A binder for this site on a bacterial Mut7-C RNase domain-containing protein has to suit a chemically mixed surface. Exposed aliphatic and aromatic side chains lie among acids, bases and loops with accessible backbone, so covering the greasy patches means also approaching groups that are costly to strip of water. All structures and binding outcomes here come from a prediction model, not from experiment.

The target sequence: MESREPEAPSPGFLLDGMLGTLAKKMRMLGFDAEFSADEDDTLIRYRSLSEGRIVLTRDARLAERLGEDSWLVSGMDAREEFASVLPFLRPLGLPVKPLTRCLDCNAMLRELDREGARNMVPRYVWMTAERFMVCPRCKKCYWHGTHTDRMLAEIGEMVEALTG

The starting binder, a 73-residue minibinder: QNEEEDEEEFQKEMKEQIMELTKELIEKFKEKGISAEEAKQALSDFYRKVEENAGEMRHERNVYRRYKRRRSR

Folding the sequences together gives this model.
Amino acid sequence: MESREPEAPSPGFLLDGMLGTLAKKMRMLGFDAEFSADEDDTLIRYRSLSEGRIVLTRDARLAERLGEDSWLVSGMDAREEFASVLPFLRPLGLPVKPLTRCLDCNAMLRELDREGARNMVPRYVWMTAERFMVCPRCKKCYWHGTHTDRMLAEIGEMVEALTG
Amino acid sequence: QNEEEDEEEFQKEMKEQIMELTKELIEKFKEKGISAEEAKQALSDFYRKVEENAGEMRHERNVYRRYKRRRSR
Repeated sequence: MESREPEAPSPGFLLDGMLGTLAKKMRMLGFDAEFSADEDDTLIRYRSLSEGRIVLTRDARLAERLGEDSWLVSGMDAREEFASVLPFLRPLGLPVKPLTRCLDCNAMLRELDREGARNMVPRYVWMTAERFMVCPRCKKCYWHGTHTDRMLAEIGEMVEALTG
Repeated sequence: QNEEEDEEEFQKEMKEQIMELTKELIEKFKEKGISAEEAKQALSDFYRKVEENAGEMRHERNVYRRYKRRRSR
């Protein structure tokens, strides 16, 4: 089905309390990744259905109960955890929109001009960064430019893994 | 054709999950002392939200099922 949709939100995800770092990685790619501190399986299943979110969990019992509404995550760290869900992510073909979501709270970031960022970042960052973003919910400021090689490299690796 | 089979299976699985979760939600409402009227309203809101999101969830399941079918050989 290739119906024409306006900028509809991408499918949402709900990551359980053991997957906080993986949630941040998914947010780095622009995916809508909510994080649940609550380990109550009933509440997780309620949120999955009522918010239309795919559950990512390391709990095999929960994954079995949710069936195809969940992905069972494995691996010893978040990099391996991301790799473990690639078979599920690749077929979805989700658009990757790096650095558009707050890594801490999942809110969509808003762009700041340079003057708006003046008092929100260290002076040297303000003078050298190319773009500034702010989370409207938690007010955390993000920036990127010529000197964020590690984060850009990590995003690049994840994008290559998603597109194969 | 495959769309009709996937739609029918999705509706069956969704109904089963909704029924199972509804039983659990009712037990939690009883534990919290929520009135029957409040429980009825909460369940009605839940069903409405599920219906609003069903199309997206069906699509996501169908994409993965087709991927698995191609890779099962």

The binder meets the target with two helices. Each design mutates the template, meaning the best binder so far, and is compared with it. Mutated residues are always the binder's, and target residues are identified as such.

## Design 1: positions 25, 49 and 67

This design has isoleucine in place of Leu25, serine in place of Lys49 and phenylalanine in place of Tyr67. The original residues rest on the target's Tyr46, Ser50 and Pro91, respectively. In the model, the mutations appear to leave the binder far worse at binding. No reliable pose emerges, so there are no new contacts to inspect. Even conservative changes alter shape or remove a hydroxyl, and any of the three could matter.

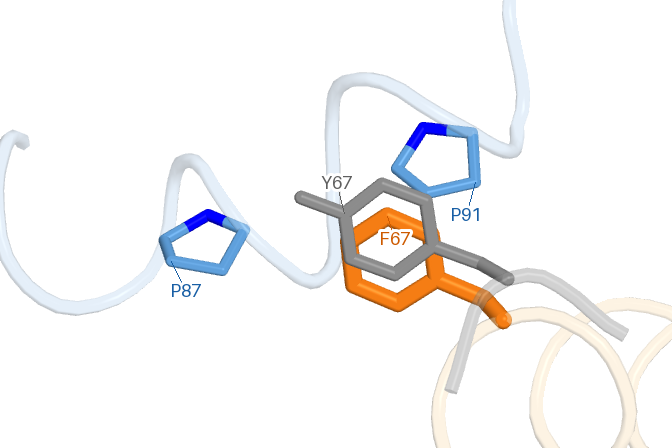
Phenylalanine in place of Tyr67 by target Pro87 and Pro91, with the old side chain gray, the new one orange and target residues blue. These views use one predicted model apiece and draw its polar contacts as dashes; the text goes by what most predictions agree on, which may be fewer bonds.

## Design 2: positions 25 and 46

Valine goes in place of Leu25, which touches target Tyr46, and isoleucine in place of Phe46, which covers target Tyr46, Leu49 and Ser50. The predicted interface is much poorer than the template's, with no dependable placement. Both replacements are smaller and branch at the beta carbon, so they may fall short of this shared patch.

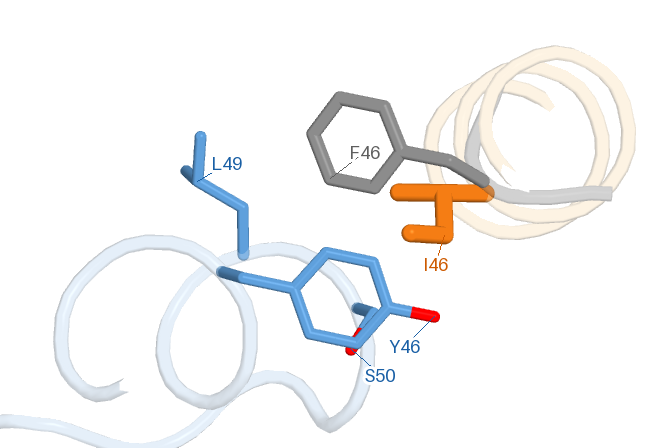
Isoleucine in place of Phe46, overlaid on the template's pose, near target Tyr46, Leu49 and Ser50.

## Design 3: positions 53, 56 and 61

Here we have tyrosine in place of Asn53, glycine in place of Glu56 and proline in place of Arg61. Asn53 hydrogen-bonds to the backbone of target Ser50, Glu56 grazes the target's Pro9–Pro11 loop, and Arg61 forms a salt bridge with target Asp69. The interface is expected to become far weaker. The model cannot settle on a pose, plausibly because glycine and proline both destabilize helices and two polar contacts are also at risk.

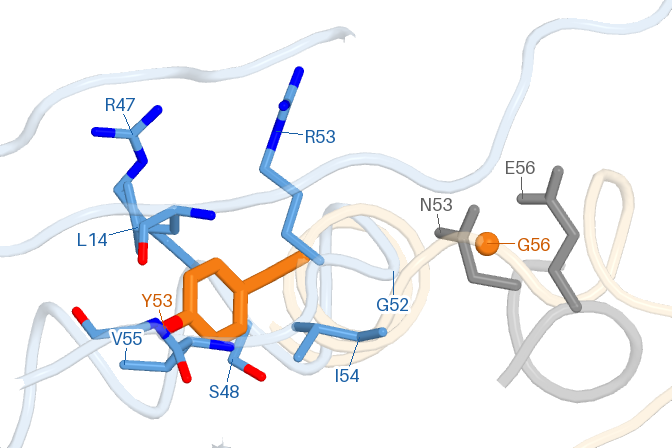
Tyrosine in place of Asn53 and glycine in place of Glu56, overlaid on the template's pose, near target Ser48, Gly52 and Ile54.

## Design 4: positions 53, 57 and 63

The mutations are glutamine in place of Asn53, isoleucine in place of Met57 and threonine in place of Val63. Asn53 bonds to target Ser50, Met57 lies against target Leu49, Gly52 and Asp69, and Val63 meets target Pro91 and Leu92. Think of this set as a large predicted downgrade. Its pose is uncertain and no single cause stands out, though glutamine's extra carbon could misplace the hydrogen-bonding amide.

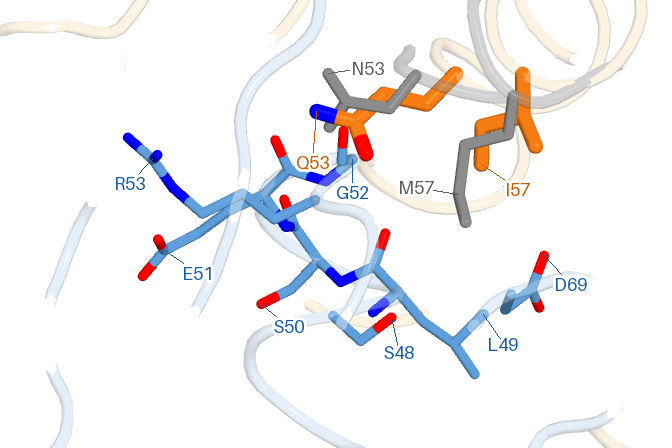
Glutamine in place of Asn53 and isoleucine in place of Met57, overlaid on the template's pose, near target Leu49, Ser50 and Gly52.

## Design 5: positions 18 and 61

Glutamate goes in place of both Ile18, which has no steady target contact, and Arg61, which touches target Glu68 and pairs with target Asp69. The computed call is sharply weakened binding, without a credible pose. An acid at 61 would face two target acids, while a charge at 18 might disturb the binder's own packing.

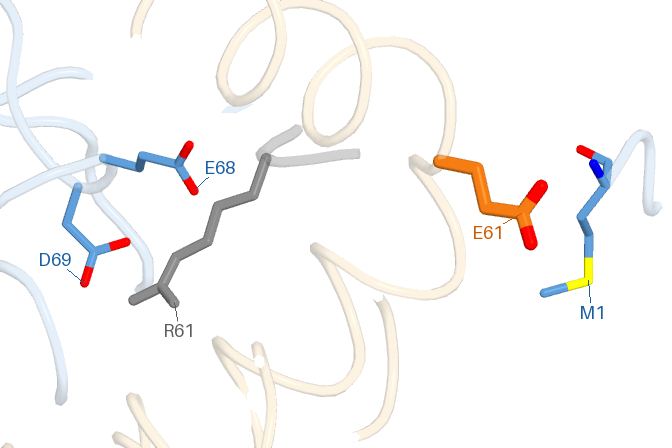
Glutamate in place of Arg61, overlaid on the template's pose, near target Glu68 and Asp69.

## Design 6: positions 46, 49 and 63

This design puts valine in place of Phe46, serine in place of Lys49 and phenylalanine in place of Val63. The first two originals share target Ser50, Phe46 also covers target Tyr46 and Leu49, and Val63 touches target Pro91 and Leu92. The modelled binder appears far worse at binding and is not placed with confidence. Shrinking two neighbors may uncover one patch while the added ring crowds another.

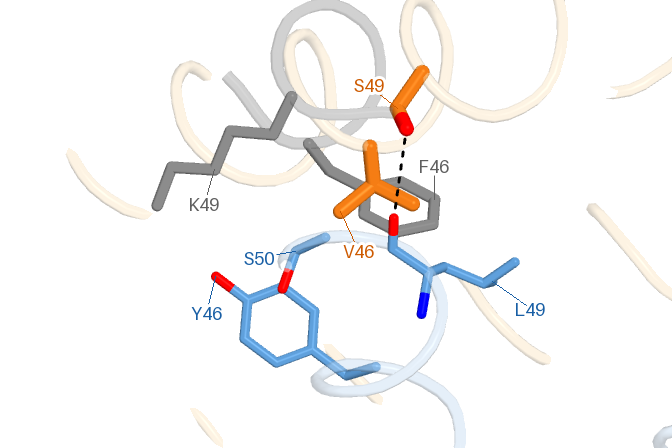
Valine in place of Phe46 and serine in place of Lys49 by target Tyr46, Leu49 and Ser50.

## Design 7: positions 49 and 68

Glutamate goes in place of Lys49, which leans on target Ser50, and isoleucine in place of Lys68, which has no steady partner. Predicted binding falls well below the template's, and no clear pose forms. The contacts do not explain this, although losing two positive charges could hurt beside a surface with several acids.

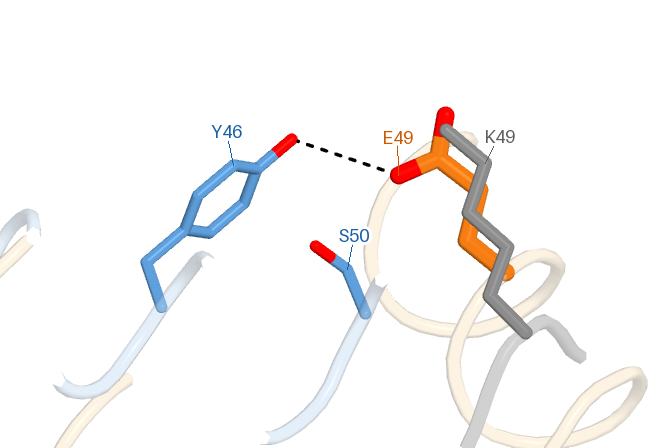
Glutamate in place of Lys49 by target Tyr46 and Ser50.

## Design 8: positions 13 and 61

We now have aspartate in place of Glu13, an acid close to target Glu68, and glutamate in place of Arg61, the partner of target Asp69. The interface is expected to weaken greatly, and its geometry is unresolved. As in design 5, charge reversal at 61 is a reasonable suspect, though it is not tested alone.

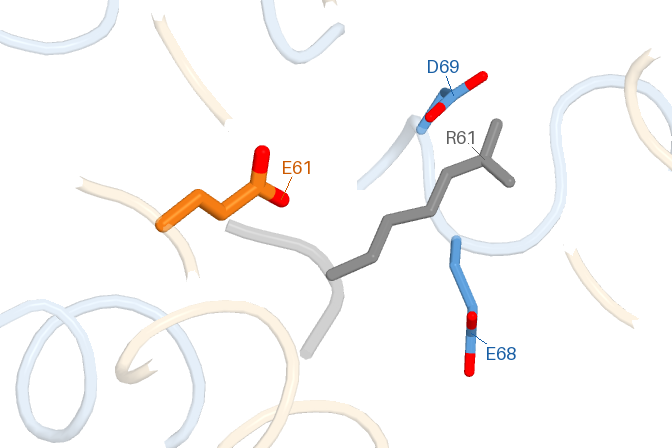
Glutamate in place of Arg61, overlaid on the template's pose, beside target Glu68 and Asp69.

## Design 9: positions 21, 57 and 61

This design has methionine in place of Leu21, arginine in place of Met57 and glycine in place of Arg61. Leu21 nestles against target Thr42, Arg45 and Tyr46, Met57 covers target Leu49, and Arg61 pairs with target Asp69. Count these as a major downgrade in predicted binding, with no trustworthy pose. Glycine cannot keep the salt bridge, and arginine may suit the leucine surface poorly.

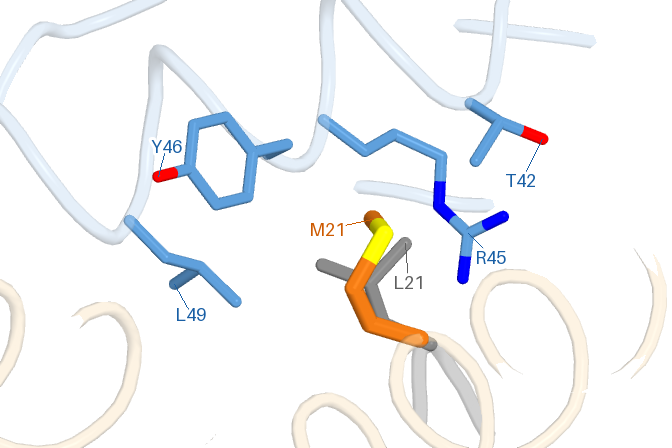
Methionine in place of Leu21, overlaid on the template's pose, near target Thr42, Arg45, Tyr46 and Leu49.

## Design 10: positions 20, 49 and 68

The mutations are asparagine in place of Glu20, glutamate in place of Lys49 and leucine in place of Lys68. Glu20 pairs with target Arg45, Lys49 touches target Ser50, and Lys68 has no regular contact. The model's verdict is much weaker binding, with no convincing placement. This repeats the charge changes of design 7 and also neutralizes a salt-bridging acid, so electrostatics may contribute.

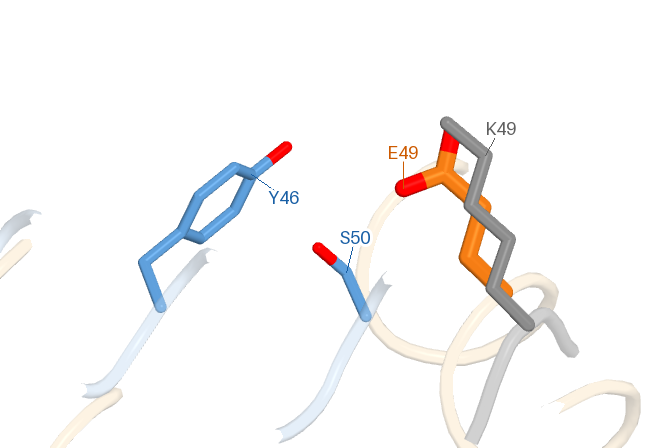
Glutamate in place of Lys49 near target Tyr46 and Ser50.

## Design 11: positions 57 and 64

Leucine goes in place of Met57, which touches target Leu49, Gly52 and Asp69, and lysine in place of Tyr64, which rests on target Phe88. In the model, the pair appears to make the binder far better at binding, and this design becomes the template.

Leu57 keeps methionine's partners and adds target Arg53. Lys64 hydrogen-bonds to the backbone of target Glu68, and the binder's Glu13 no longer lies near that acid. Leucine may supply similar packing with less flexibility, while lysine brings a donor and a positive charge to an acidic loop. Their contributions cannot be separated.

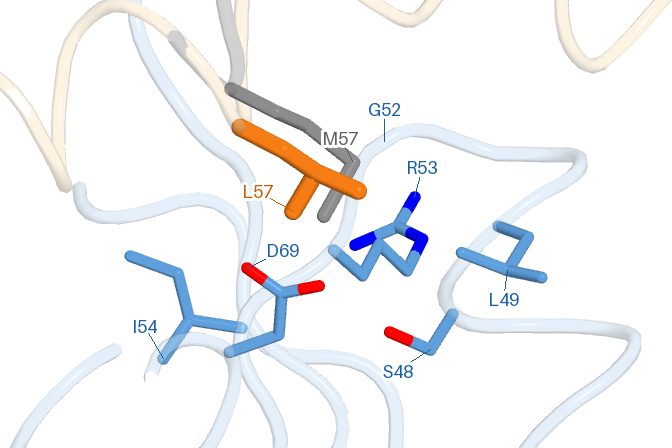
Leucine in place of Met57 among target Leu49, Gly52, Arg53 and Asp69.

## Design 12: positions 21, 46 and 65

Here we have methionine in place of Leu21, histidine in place of Phe46 and methionine in place of Arg65. Leu21 and Phe46 both press on target Tyr46, while Arg65 now only brushes target Glu68. The predicted interface is far inferior to the template's, and the pose is doubtful. A more flexible chain and a smaller, polar ring probably cover the target's tyrosine less well.

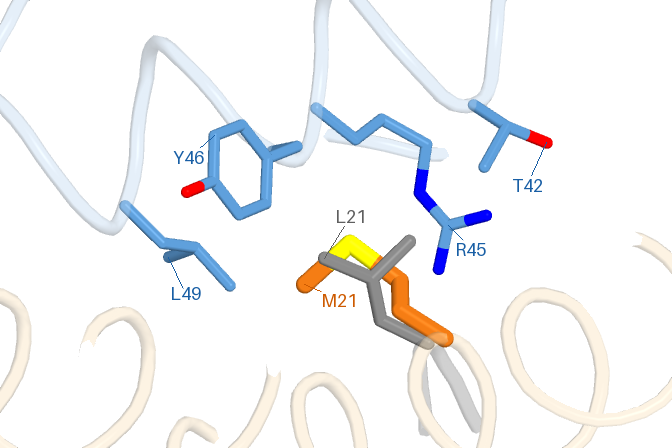
Methionine in place of Leu21, overlaid on the template's pose, beside target Thr42, Arg45 and Tyr46.

## Design 13: positions 20 and 24

Aspartate goes in place of Glu20 and leucine in place of Glu24. Both glutamates form salt bridges with target Arg45 and Arg65, and Glu24 also hydrogen-bonds to target Thr42. The interface is expected to become much weaker.

The binder still docks, but Asp20 only skims target Arg45, and Leu24 hardly reaches target Thr42 or Arg45. The lost salt bridges are the likely cause: aspartate keeps the charge but is a carbon shorter, and leucine has no charge to offer.

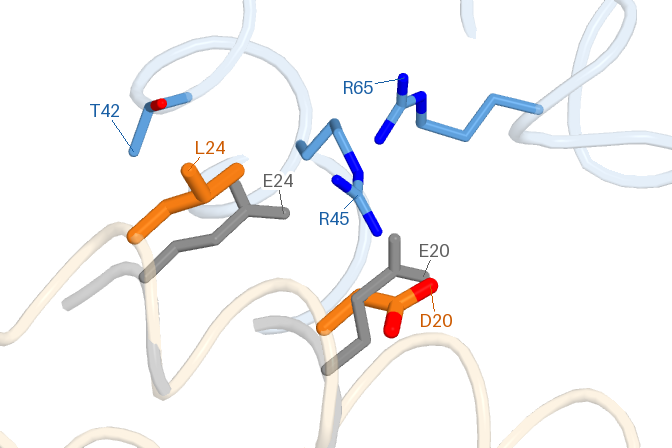
Aspartate in place of Glu20 and leucine in place of Glu24 by target Thr42, Arg45 and Arg65.

## Design 14: positions 28, 53 and 64

This design has arginine in place of Lys28, aspartate in place of Asn53 and alanine in place of Lys64. Lys28 pairs with target Asp40, while Asn53 and Lys64 bond to the backbone of target Ser50 and Glu68, respectively. Regard this as a steep predicted downgrade, with no firm pose. Neither aspartate nor alanine has a side-chain donor, so both backbone bonds may be forfeited.

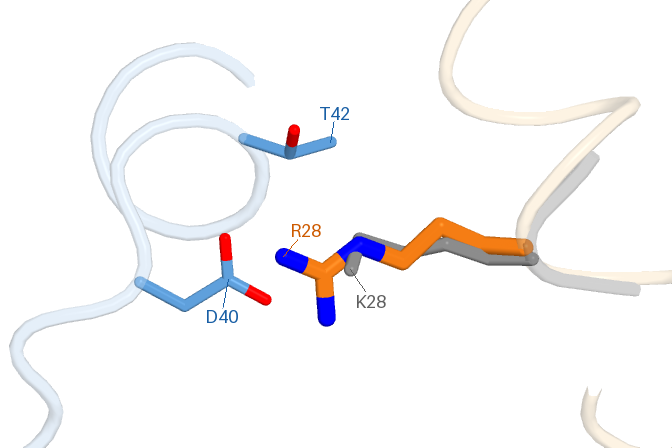
Arginine in place of Lys28, overlaid on the template's pose, near target Asp40 and Thr42.

## Design 15: positions 20, 57 and 60

Valine goes in place of both Glu20 and Leu57, and proline in place of Glu60. Glu20 bridges the two target arginines, Leu57 covers target Leu49 and Gly52, and Glu60 touches target Ile54 and Leu92 and hydrogen-bonds to target Trp71. The computed call is greatly weakened binding, with the placement in doubt. Proline probably distorts the second helix, and valine offers neither glutamate's charge nor leucine's reach.

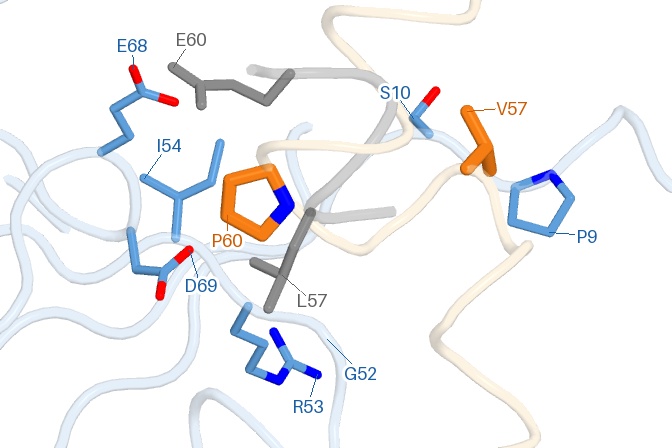
Proline in place of Glu60 and valine in place of Leu57 by target Gly52, Ile54 and Asp69.

## Design 16: positions 17, 56 and 65

The mutations are aspartate in place of Gln17, threonine in place of Glu56 and lysine in place of Arg65. Gln17 hydrogen-bonds to target Arg45 and the backbone of target Arg65, Glu56 lies on target Pro9, Pro11 and Gly52, and the binder's Arg65 grazes target Glu68. The modelled binder appears better at binding, and all three carry forward into the template.

Asp17 makes a salt bridge with target Arg45, though it sits near the like-charged target Asp69. Thr56 hydrogen-bonds to the backbone of target Pro9, Lys65 settles against target Glu68, and the unchanged His59 gains a bond to the backbone of target Leu92. Together these polar contacts may outweigh some lost packing.

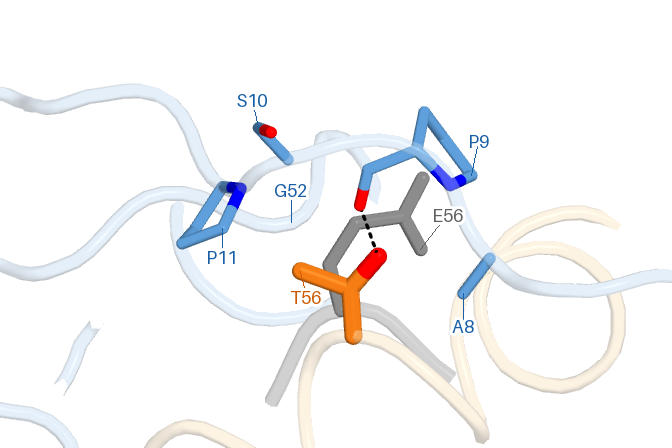
Threonine in place of Glu56 by target Pro9, Pro11 and Gly52.

## Design 17: positions 6, 60 and 63

We have glutamate in place of Asp6, isoleucine in place of Glu60 and threonine in place of Val63. Asp6 has no steady contact, Glu60 touches target Ile54 close to target Asp69, and Val63 meets target Phe88, Pro91 and Leu92. The predicted interface is better than the template's, so this design takes over.

Ile60 packs against target Pro11 and Ile54, Thr63 keeps target Pro91 and Leu92, and Glu6 stays out of contact. Trading a repelled acid for a hydrophobic side chain is the most plausible benefit, though it is not isolated. Thr63 also appears in design 4, so its effect there may depend on its companions.

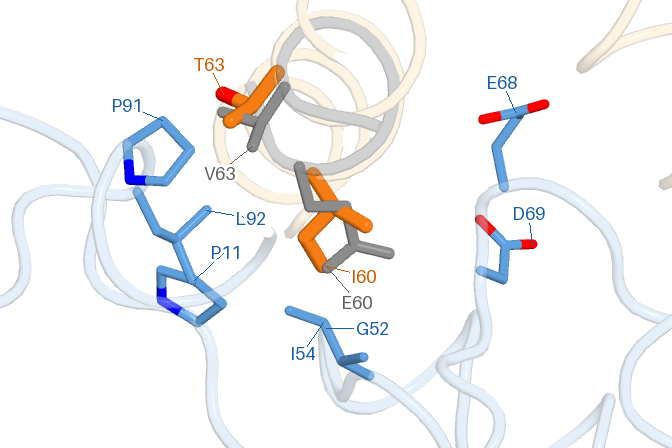
Isoleucine in place of Glu60 and threonine in place of Val63 by target Pro11, Ile54, Pro91 and Leu92.

## Design 18: positions 46, 61 and 64

This design puts isoleucine in place of Phe46, lysine in place of Arg61 and alanine in place of Lys64. Phe46 spans target Tyr46, Leu49 and Ser50, and Arg61 pairs with target Asp69. Lys64 now bonds to the backbone of target Gly67 and Ser70 and touches target Glu68, Trp71 and Phe88. The interface is expected to become weaker.

Lys61 keeps the salt bridge, but Ile46 reaches only target Tyr46 and Ala64 only target Glu68. Reduced reach at those two positions probably explains the decline.

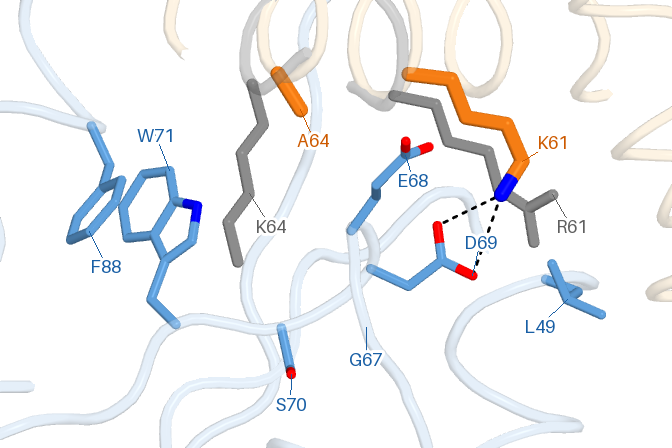
Alanine in place of Lys64 and lysine in place of Arg61 by target Gly67, Asp69, Ser70 and Trp71.

## Design 19: positions 57, 59 and 61

Lysine goes in place of Leu57, serine in place of His59 and asparagine in place of Arg61. Leu57 rests on target Leu49, His59 touches target Pro11 and bonds to target Leu92, and Arg61 pairs with target Asp69. Think of this as a large downgrade in predicted binding.

Lys57 hydrogen-bonds to target Ser48 and takes over the bridge to target Asp69. However, Ser59 loses contact, Asn61 merely brushes target Glu68, and Asp17 loses target Arg45. New polar bonds apparently do not repay these losses.

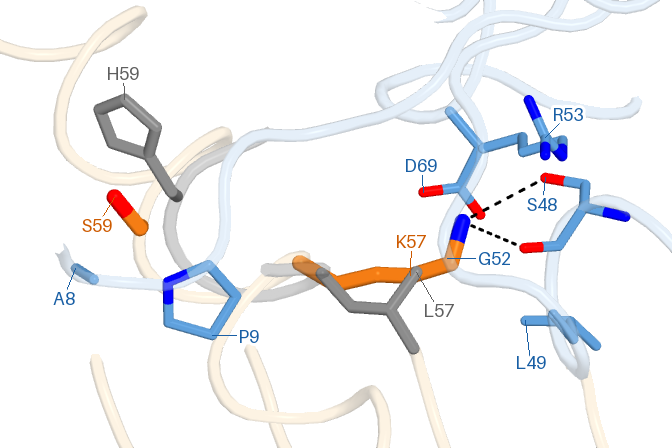
Lysine in place of Leu57 and serine in place of His59 by target Pro9, Ser48, Leu49 and Asp69.

## What the target asks of a binder

Design 17 is the best overall, with a confidently modelled interface and predicted binding far better than the start's. It accumulates the mutations of designs 11, 16 and 17.

Its sequence: QNEEEEEEEFQKEMKEDIMELTKELIEKFKEKGISAEEAKQALSDFYRKVEENAGTLRHIRNTKKRYKRRRSR

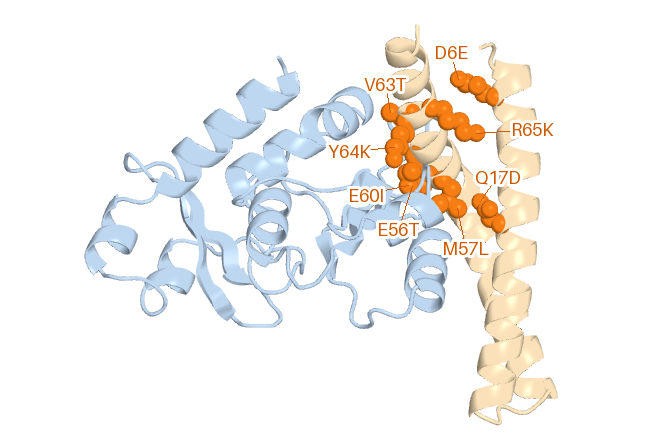
The whole final complex, with the target pale blue, the binder pale orange and side chains that differ from the start as orange spheres.

Because mutations come in groups, preferences at single positions remain inferences. The predictions favor a hydrophobic center, with the binder's Leu21, Leu25, Phe46, Val50 and Leu57 covering target Tyr46 and Leu49, and Ile60 meeting target Pro11 and Ile54.

Around that center, they favor complementary charge with enough reach. The binder's Asp17, Glu20 and Glu24 face target Arg45, with Glu24 also reaching target Arg65, while its Lys28 and Arg61 pair with target Asp40 and Asp69. Its Asn53, His59 and Lys64 hydrogen-bond to exposed target backbone, and compact threonines fit at 56 and 63.

The predictions argue against shrinking the binder's Phe46 or Lys64, shortening or neutralizing its glutamates at 20 and 24, placing acids at 49 or 61, and putting proline or glycine into its second helix.